Mutating a nanobody against a bacterial cupin domain-containing protein

The target is a cupin domain-containing protein from bacteria: MKTASLRNDLNYNEDKVAVTVMMETESSKEIRILFRKGQTMKEHKAGFPITVEIHEGAIEFGVKGEKMSLRTGDLISLEANVPHDLLAQEDSIVRLTLSKFDSVARVEKVIE

The starting nanobody, numbered sequentially like the target: DVQLVESGGGLVQPGGSLRLSCAASGFTFSDSAMGWFRQAPGKEREFIGAINWRIDLTYYADSEQGRFTISRDNSKNTLYLQMNSLRPEDTAVYYCAKGSNVNYMMESVSDVDYWGQGTLVTVSS

Predicted starting complex, target first:
């Protein structure tokens, strides 16, 4: 059994987002991203399917060509390798869950 | 001791492709922040893109328009940069970089702890 808290040791960085791996299991990785209002994560992609939870705050979430406002309690799911960006509209705690299920990643691993 | 050794540079015609390799040793490759930078003649070293394996994210400088792809092979401790549709302005020495702190995204030279020796890419007809 493993446990972690998204709310412990909230070490925000004033210059760029702060990223912490909170927990890793065989099937998933749980990552916390701390934003001060106005901070961004410019367009990027993950190698696994992801779920993003706005644990606290408000994020403008961009997925190639579309913008949406996500706030505390909102979730969005993306397939692996889908480009996206985030802009914090408030100080925010974002939970990123990587799913190590490998339907897309298995194909990429075979190619590489 | 951390070592980064780039290879794969050379002369290529405009519109061509090259794949650069960075052989890494002296650290846990699969839990690292790594990236690519380049330095054109007379210019400052500039960020191309990075991968942070702790958080499994890959990202590129805003100036890159989907022409470059970063990948890895953990069995060979090797980072790759695939460059397509090369232009004369891509002529530069290309550097592999290892970041000092996986808790932050690598975006500038100040985020880099170790550099490779560089490999020269020349794009000319």
């Amino acid at each position: 059994m493993k446990t972690a808290s998204l709310r412990n040791d909230l070490n925000y960085n004033e210059d760029k987002v702060a990223v912490t791996v909170m927990m890793e299991t065989e099937s998933s990785k749980e990552i916390r991203i701390l934003f001060r209002k106005g901070q961004t994560m410019k367009e990027h992609k993950a190698g696994f399917p992801i779920t993003v939870e706005i644990h606290e705050g408000a994020i403008e979430f961009g997925v190639k060509g579309e913008k949406m406002s996500l706030r505390t309690g909102d979730l969005i799911s993306l397939e692996a390798n889908v480009p996206h960006d985030l802009l914090a509209q408030e100080d925010s705690i974002v939970r990123l869950t990587l799913s190590k299920f490998d339907s897309v990643a298995r194909v990429e691993k075979v190619i590489e | 001791d951390v070592q980064l050794v780039e290879s794969g540079g050379g002369l290529v015609q405009p519109g061509g492709s090259l794949r650069l390799s960075c052989a890494a040793s002296g650290f846990t490759f699969s839990d690292s922040a790594m990236g690519w930078f380049r330095q054109a003649p007379g210019k400052e070293r500039e960020f191309i893109g990075a991968i942070n394996w702790r958080i499994d994210l890959t990202y590129y400088a805003d100036s890159e328009q989907g022409r470059f792809t970063i990948s890895r092979d953990n069995s060979k401790n090797t980072l790759y940069l695939q460059m397509n549709s090369l232009r004369p302005e891509d002529t530069a020495v290309y550097y592999c970089a290892k970041g000092s702190n996986v808790n932050y995204m690598m975006e500038s030279v100040s985020d880099v702890d170790y550099w490779g020796q560089g490999t020269l890419v020349t794009v000319s007809s």

All structures and binding effects here come from computation, not measurement.

The first candidate makes R54L in the binder's CDR2 and M105L in CDR3, for a large predicted loss. Beforehand, R54 rests against target V21 and has a backbone hydrogen bond to target K29, while M105 has one to target K16 and leans on target M41. The mutant cannot be placed reliably, so contacts do not explain the loss. The starting design remains the incumbent.

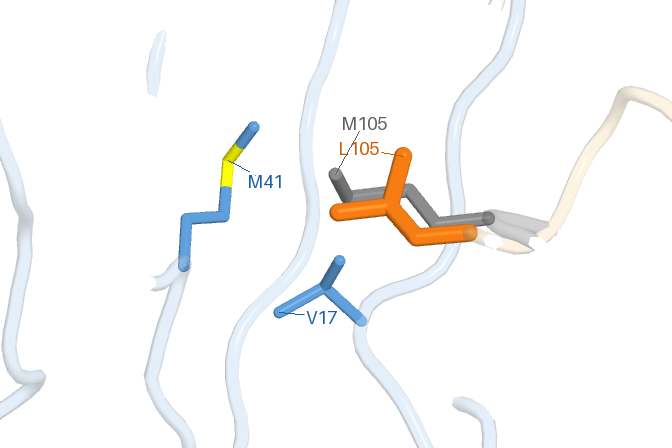
M105L beside target V17 and M41, with the old side chain gray, the new one orange and target residues blue. These views use one predicted model apiece and draw its polar contacts as dashes; the text counts only contacts that most of the models share.

R54S, I55L and N103S together are predicted to destabilize the complex. In the incumbent, I55 sits against target V19 and I31, a hydrophobic patch, and N103 pairs its backbone with that of V19. Shortening residue 54 and moving the branch point of 55 might loosen the fit, but the new binding mode is too uncertain to tell. None is kept.

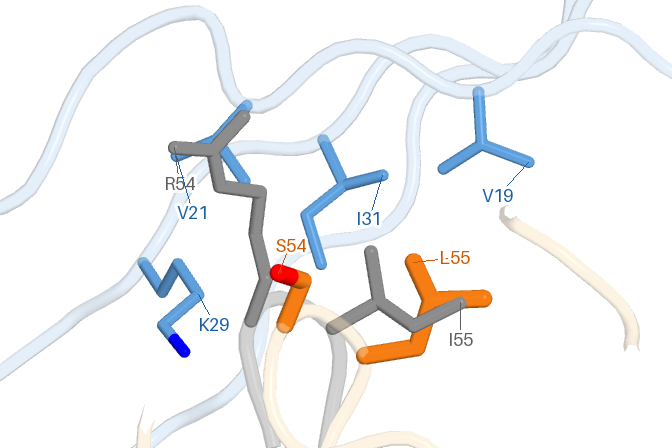
I55L and R54S with target V19, V21, K29 and I31.

Pairing W53L with Y104L gives a large predicted gain. Binder W53 only grazes target K29, and L53 has no lasting contact. Binder Y104 hydrogen-bonds to target N13 and lies against N13, K16 and A18; leucine gives up the bond but stays against N13 and K16. Neither aromatic ring seems necessary, though the contacts do not show why leucines help or which matters more. This candidate becomes the incumbent.

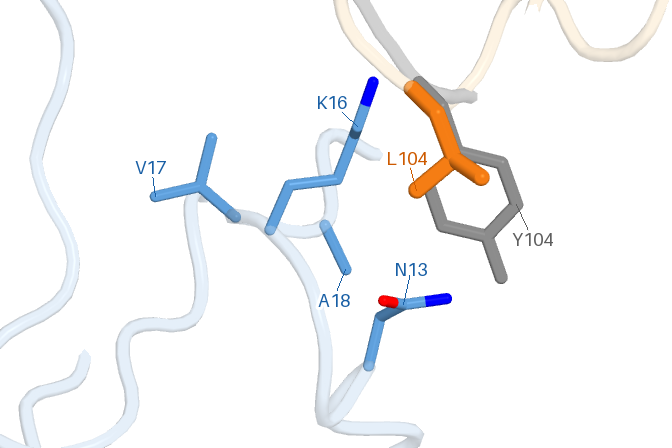
Y104L among target N13, K16, V17 and A18.

With R54W alone, the nanobody is expected to be a much weaker binder. Tryptophan keeps the contact with target V21 and the backbone bond to K29, and adds packing against target E24, K29 and I31. Touching more surface is not enough: the rigid ring may fit poorly between these charged and aliphatic side chains. R54 stays.

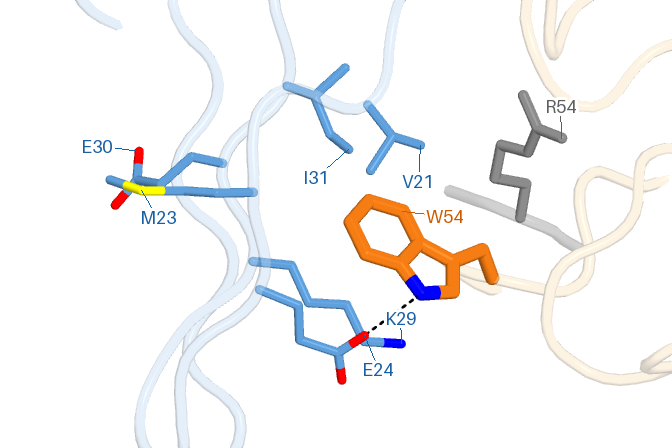
R54W with target V21, E24, K29, I31 and their neighbours.

T58W, in CDR2, is predicted to stabilize the complex. Threonine contributes only a main-chain hydrogen bond with target K45. Tryptophan preserves it and spreads across target K45, A46, G47 and N81, plausibly covering surface that the short side chain leaves exposed. W58 joins L53 and L104 in the incumbent.

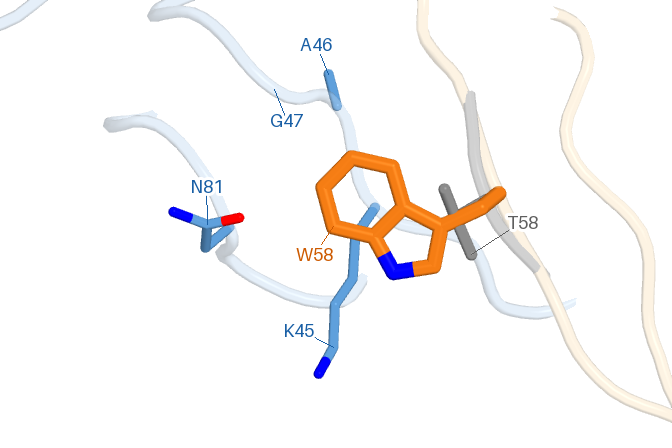
T58W alongside target K45, A46, G47 and N81.

The next candidate combines D56P, Y59D and E107R, and the predicted loss is large. Binder D56 hydrogen-bonds to the backbone of target G47 and touches F48, Y59 lies against target H44, and E107 just brushes target K16 and K42. No dependable pose emerges for the mutant. Proline lacks an amide hydrogen and could disturb the backbone pairing, but its effect is not isolated. The incumbent stands.

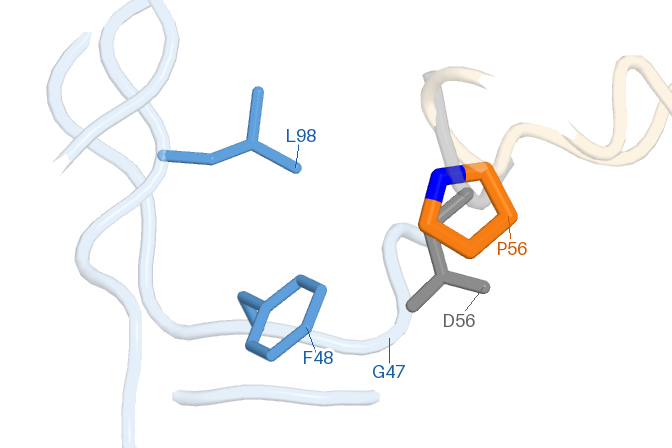
D56P near target G47, F48 and L98.

S100V with N101D leaves predicted binding essentially unchanged. Neither CDR3 position makes a persistent target contact before or after, which probably explains why both a hydrophobic group and a charge are tolerated. The pair is not adopted.

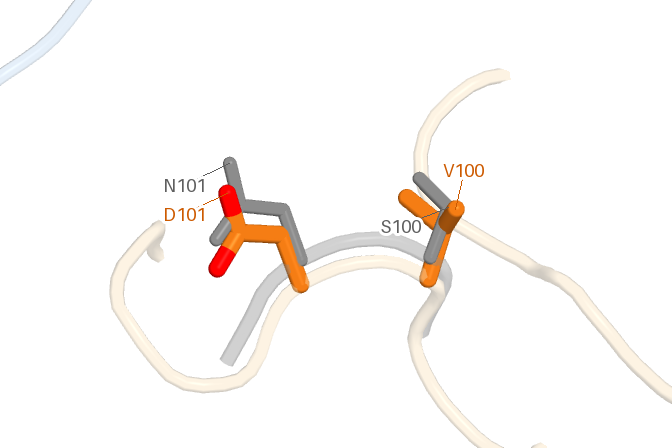
S100V and N101D, with no target residue near enough to draw.

M105L by itself also makes no appreciable predicted difference. Leucine reproduces methionine's backbone bond to target K16 and its packing against target M41, so these similarly sized hydrophobic residues appear interchangeable here. The incumbent retains M105.

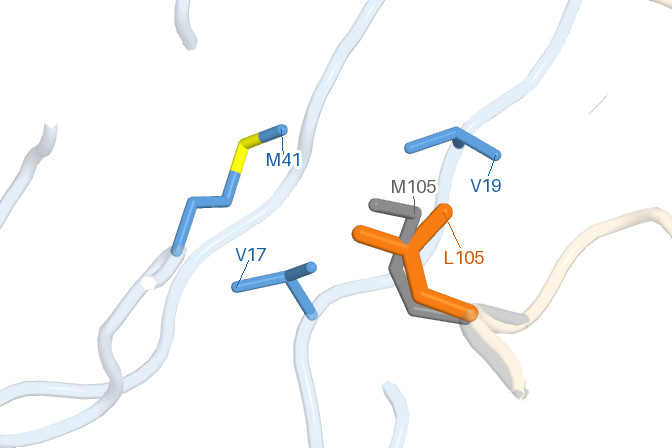
M105L with target V17, V19 and M41.

D56G brings a predicted loss. Aspartate holds the backbone of target G47 through both main chain and side chain and rests on F48, whereas glycine only skims target K45, A46, G47 and L98. A salt bridge appears between binder R72 and target E108, but seemingly cannot make up for the released loop. D56 stays.

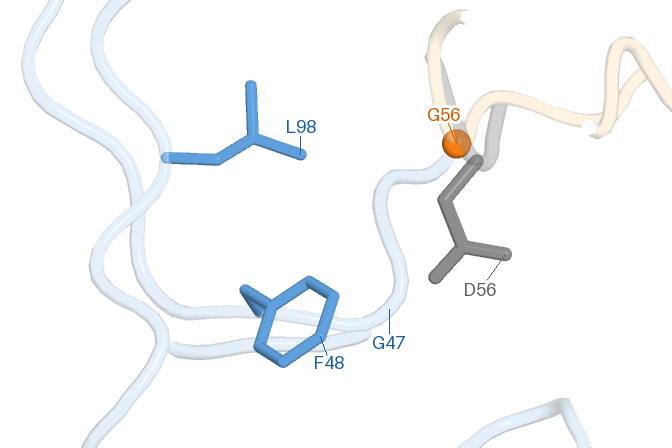
D56G beside target G47, F48 and L98.

A candidate carrying R54Y, W58I and N103G is expected to be a much weaker binder. Y54 retains arginine's contacts. I58 and G103 keep their backbone bonds, but the first loses the packing across target K45, A46, G47 and N81, and the second loses that on target V19. Reduced side-chain contact is a likely cause, though no single mutation can be blamed. All are discarded.

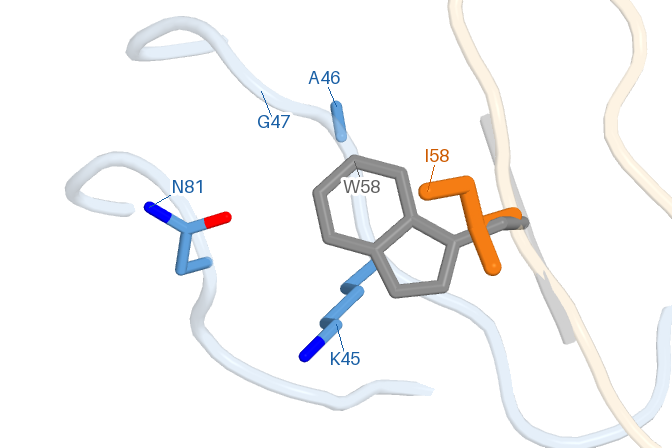
W58I with target K45, A46, G47 and N81.

N103D and D111N are predicted to destabilize the complex severely. Binder N103 pairs with the backbone of target V19, and binder D111 forms a salt bridge with target K16; neither replacement keeps a stable contact. The nanobody shifts, taking L104 off target N13 and K16 and W58 off target G47. Binder D56, L57 and Y60 find new partners in target K29, L96 and K45, respectively. Relocating the negative charge may unseat CDR3, and the incumbent is unchanged.

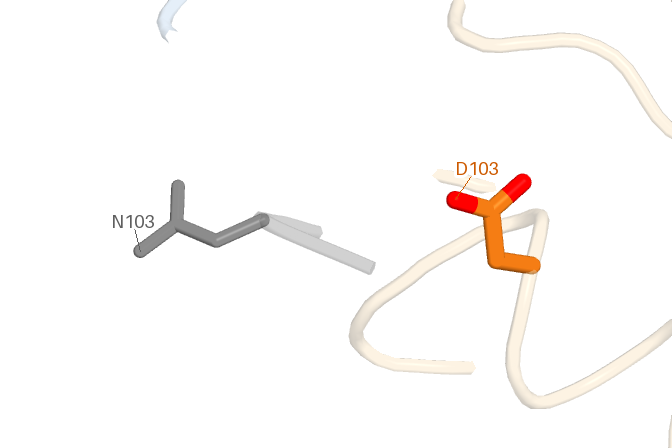
N103D, with the old binder laid onto the new pose and no target residue near enough to draw.

For D56R, the result is a large predicted loss. Arginine maintains the main-chain bond with target G47 and the contact with F48, and even adds a salt bridge to target E112. It lacks aspartate's side-chain bond to the G47 backbone, suggesting that a compact hydrogen-bond acceptor suits this spot better than a long cation. The mutation is dropped.

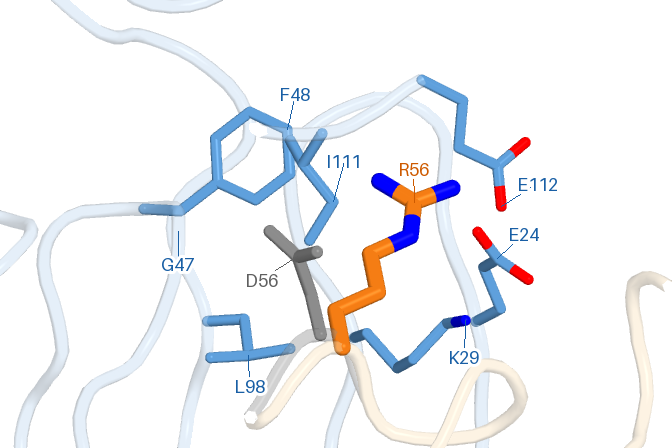
D56R amid target residues including K29, G47, F48, L98 and E112.

R54V plus D56S is likewise expected to give a much weaker binder. Valine keeps the backbone bond to target K29 but no longer reaches V21. Serine keeps the main-chain bond with target G47 and the F48 contact, without aspartate's additional bond. Either shortened side chain could be responsible, and neither is carried forward.

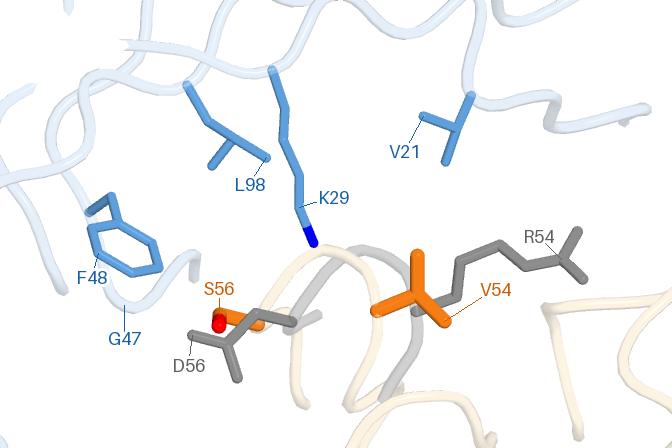
D56S and R54V with target V21, K29, G47, F48 and L98.

Combining L57Q, N103A and L104Q produces a large predicted loss. In the incumbent, L57 lies against target H44 and A46, N103 against target V19, and L104 against target N13, K16 and A18. Polar glutamines may be poor substitutes for these leucines, but without a trustworthy pose that remains a guess. The incumbent holds.

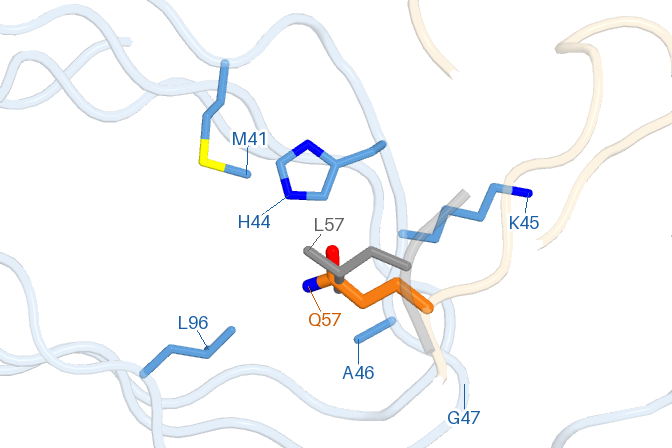
L57Q among target M41, H44, K45, A46, G47 and L96.

R54L, W58T and M105F are predicted to destabilize the complex greatly. L54 preserves arginine's contacts, while T58 surrenders tryptophan's packing. F105 touches target M41 and K42 but loses the backbone bond to K16. Nearby, binder N103 loses its pairing with target V19, and L104 moves from target N13 and K16 onto V19. Binder Y60 and E107 gain polar contacts with target K42. The phenyl ring may be displacing CDR3, although it is not tested alone. The candidate is set aside.

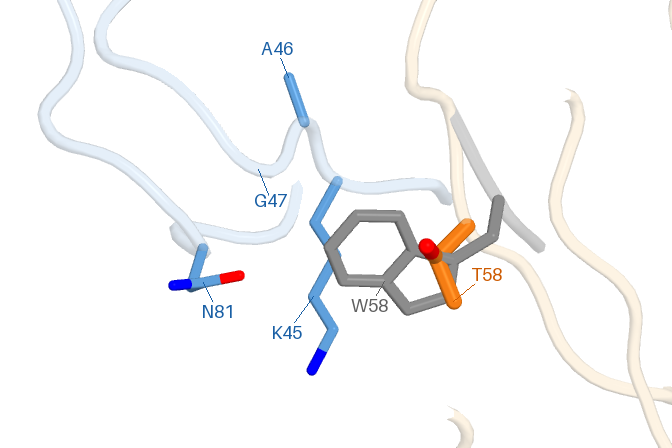
W58T next to target K45, A46, G47 and N81.

R54L, S100V and M105L together yield a predicted gain. L54 still meets target V21 and bonds to K29, L105 still meets target M41 and bonds to K16, and V100 has no regular partner, so the contacts offer no explanation. R54L with M105L was a large predicted loss in the starting design, which suggests that their effect depends on the surrounding sequence. All three mutations enter the incumbent.

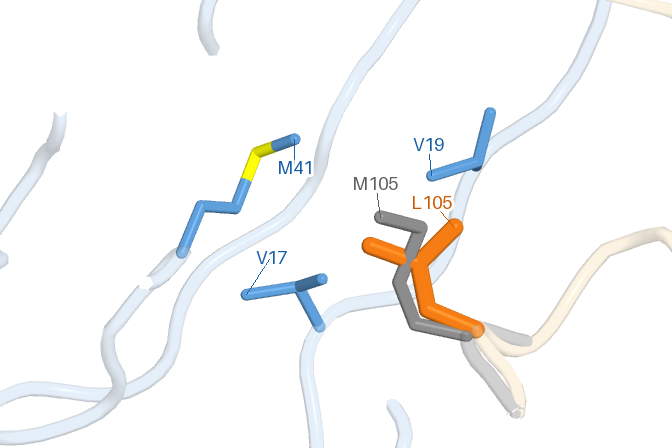
M105L near target V17, V19 and M41.

With L57I and W58T, predicted binding stays about level. Threonine again loses the broad packing of tryptophan while keeping the backbone bond with target K45. I57 touches target H44 and A46, where the incumbent's L57 touches only H44, and this may offset the loss. The incumbent is retained.

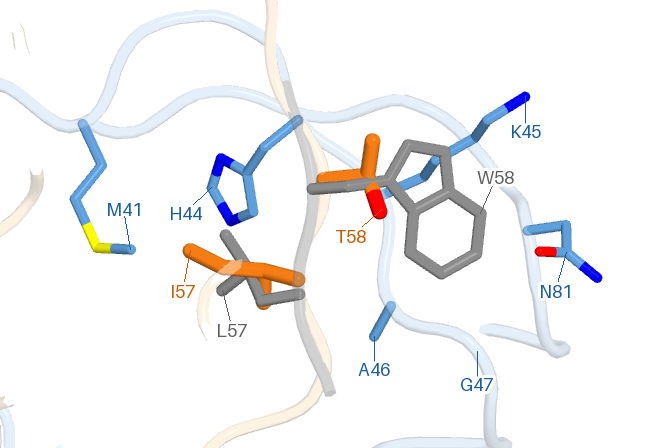
W58T and L57I with target M41, H44, K45, A46, G47 and N81.

The candidate with L57I, W58I and L104F is expected to be a weaker binder. I57 extends from target H44 to K45 and A46, I58 keeps only its backbone bond, and F104 meets the same target residues as leucine, N13, K16 and A18. Since L57I was tolerated alongside T58, the cost probably lies with I58, F104 or both. None is adopted.

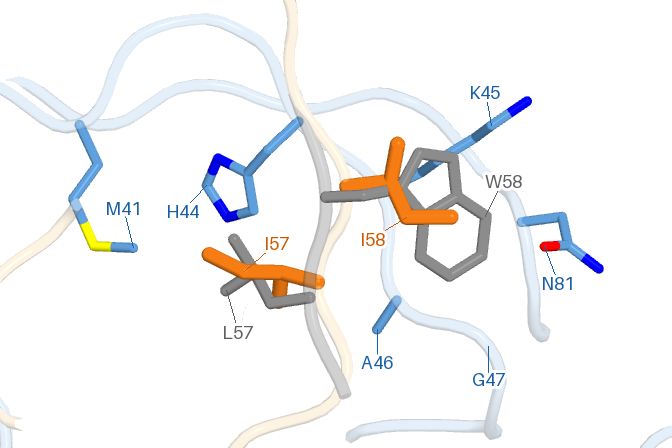
W58I and L57I with target M41, H44, K45, A46, G47 and N81.

The best design overall carries W53L, R54L, T58W, S100V, Y104L and M105L. It has a confidently modelled interface and represents a large predicted gain over the start.

Its sequence: DVQLVESGGGLVQPGGSLRLSCAASGFTFSDSAMGWFRQAPGKEREFIGAINLLIDLWYYADSEQGRFTISRDNSKNTLYLQMNSLRPEDTAVYYCAKGVNVNLLMESVSDVDYWGQGTLVTVSS

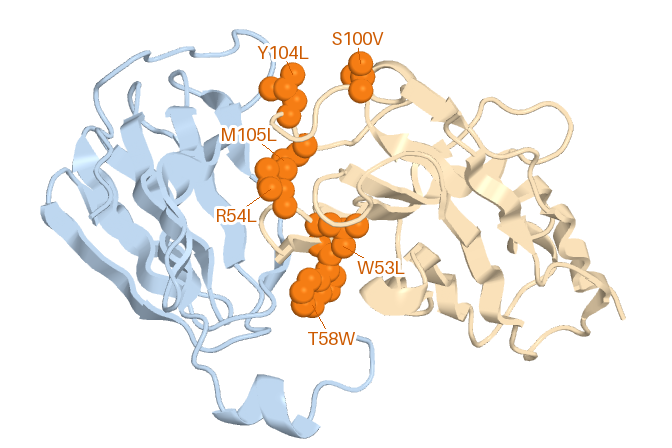
The whole final complex, with the target pale blue, the binder pale orange and side chains that differ from the start as orange spheres.

The predictions favor a binder that holds this target through backbone hydrogen bonds, from binder positions 54, 56, 58, 103 and 105 to target K29, G47, K45, V19 and K16, respectively. In CDR2 they favor aspartate at 56 and tryptophan at 58, although threonine at 58 does about as well when paired with I57. Position 54 takes arginine or, in a suitable background, leucine against target V21. Binder I55 covers target V19 and I31, while L57 and Y59 lie against target H44.

In CDR3, the preferred combination is N103 on target V19 with leucines at 104 and 105, the first against target N13, K16 and A18, the second against M41, where methionine also serves. The benefit of L104 is not separated from that of L53. Binder D111 and framework D62 supply acidic partners for target K16 and K42.

The predictions disfavor tryptophan at 54 and glycine or arginine at 56. With less certainty, because these mutations came in groups, they also argue against replacing N103 or D111 and against aromatic rings at 104 or 105. Added bulk is favored at 58, but extra contacts or a new salt bridge elsewhere do not by themselves bring a predicted gain.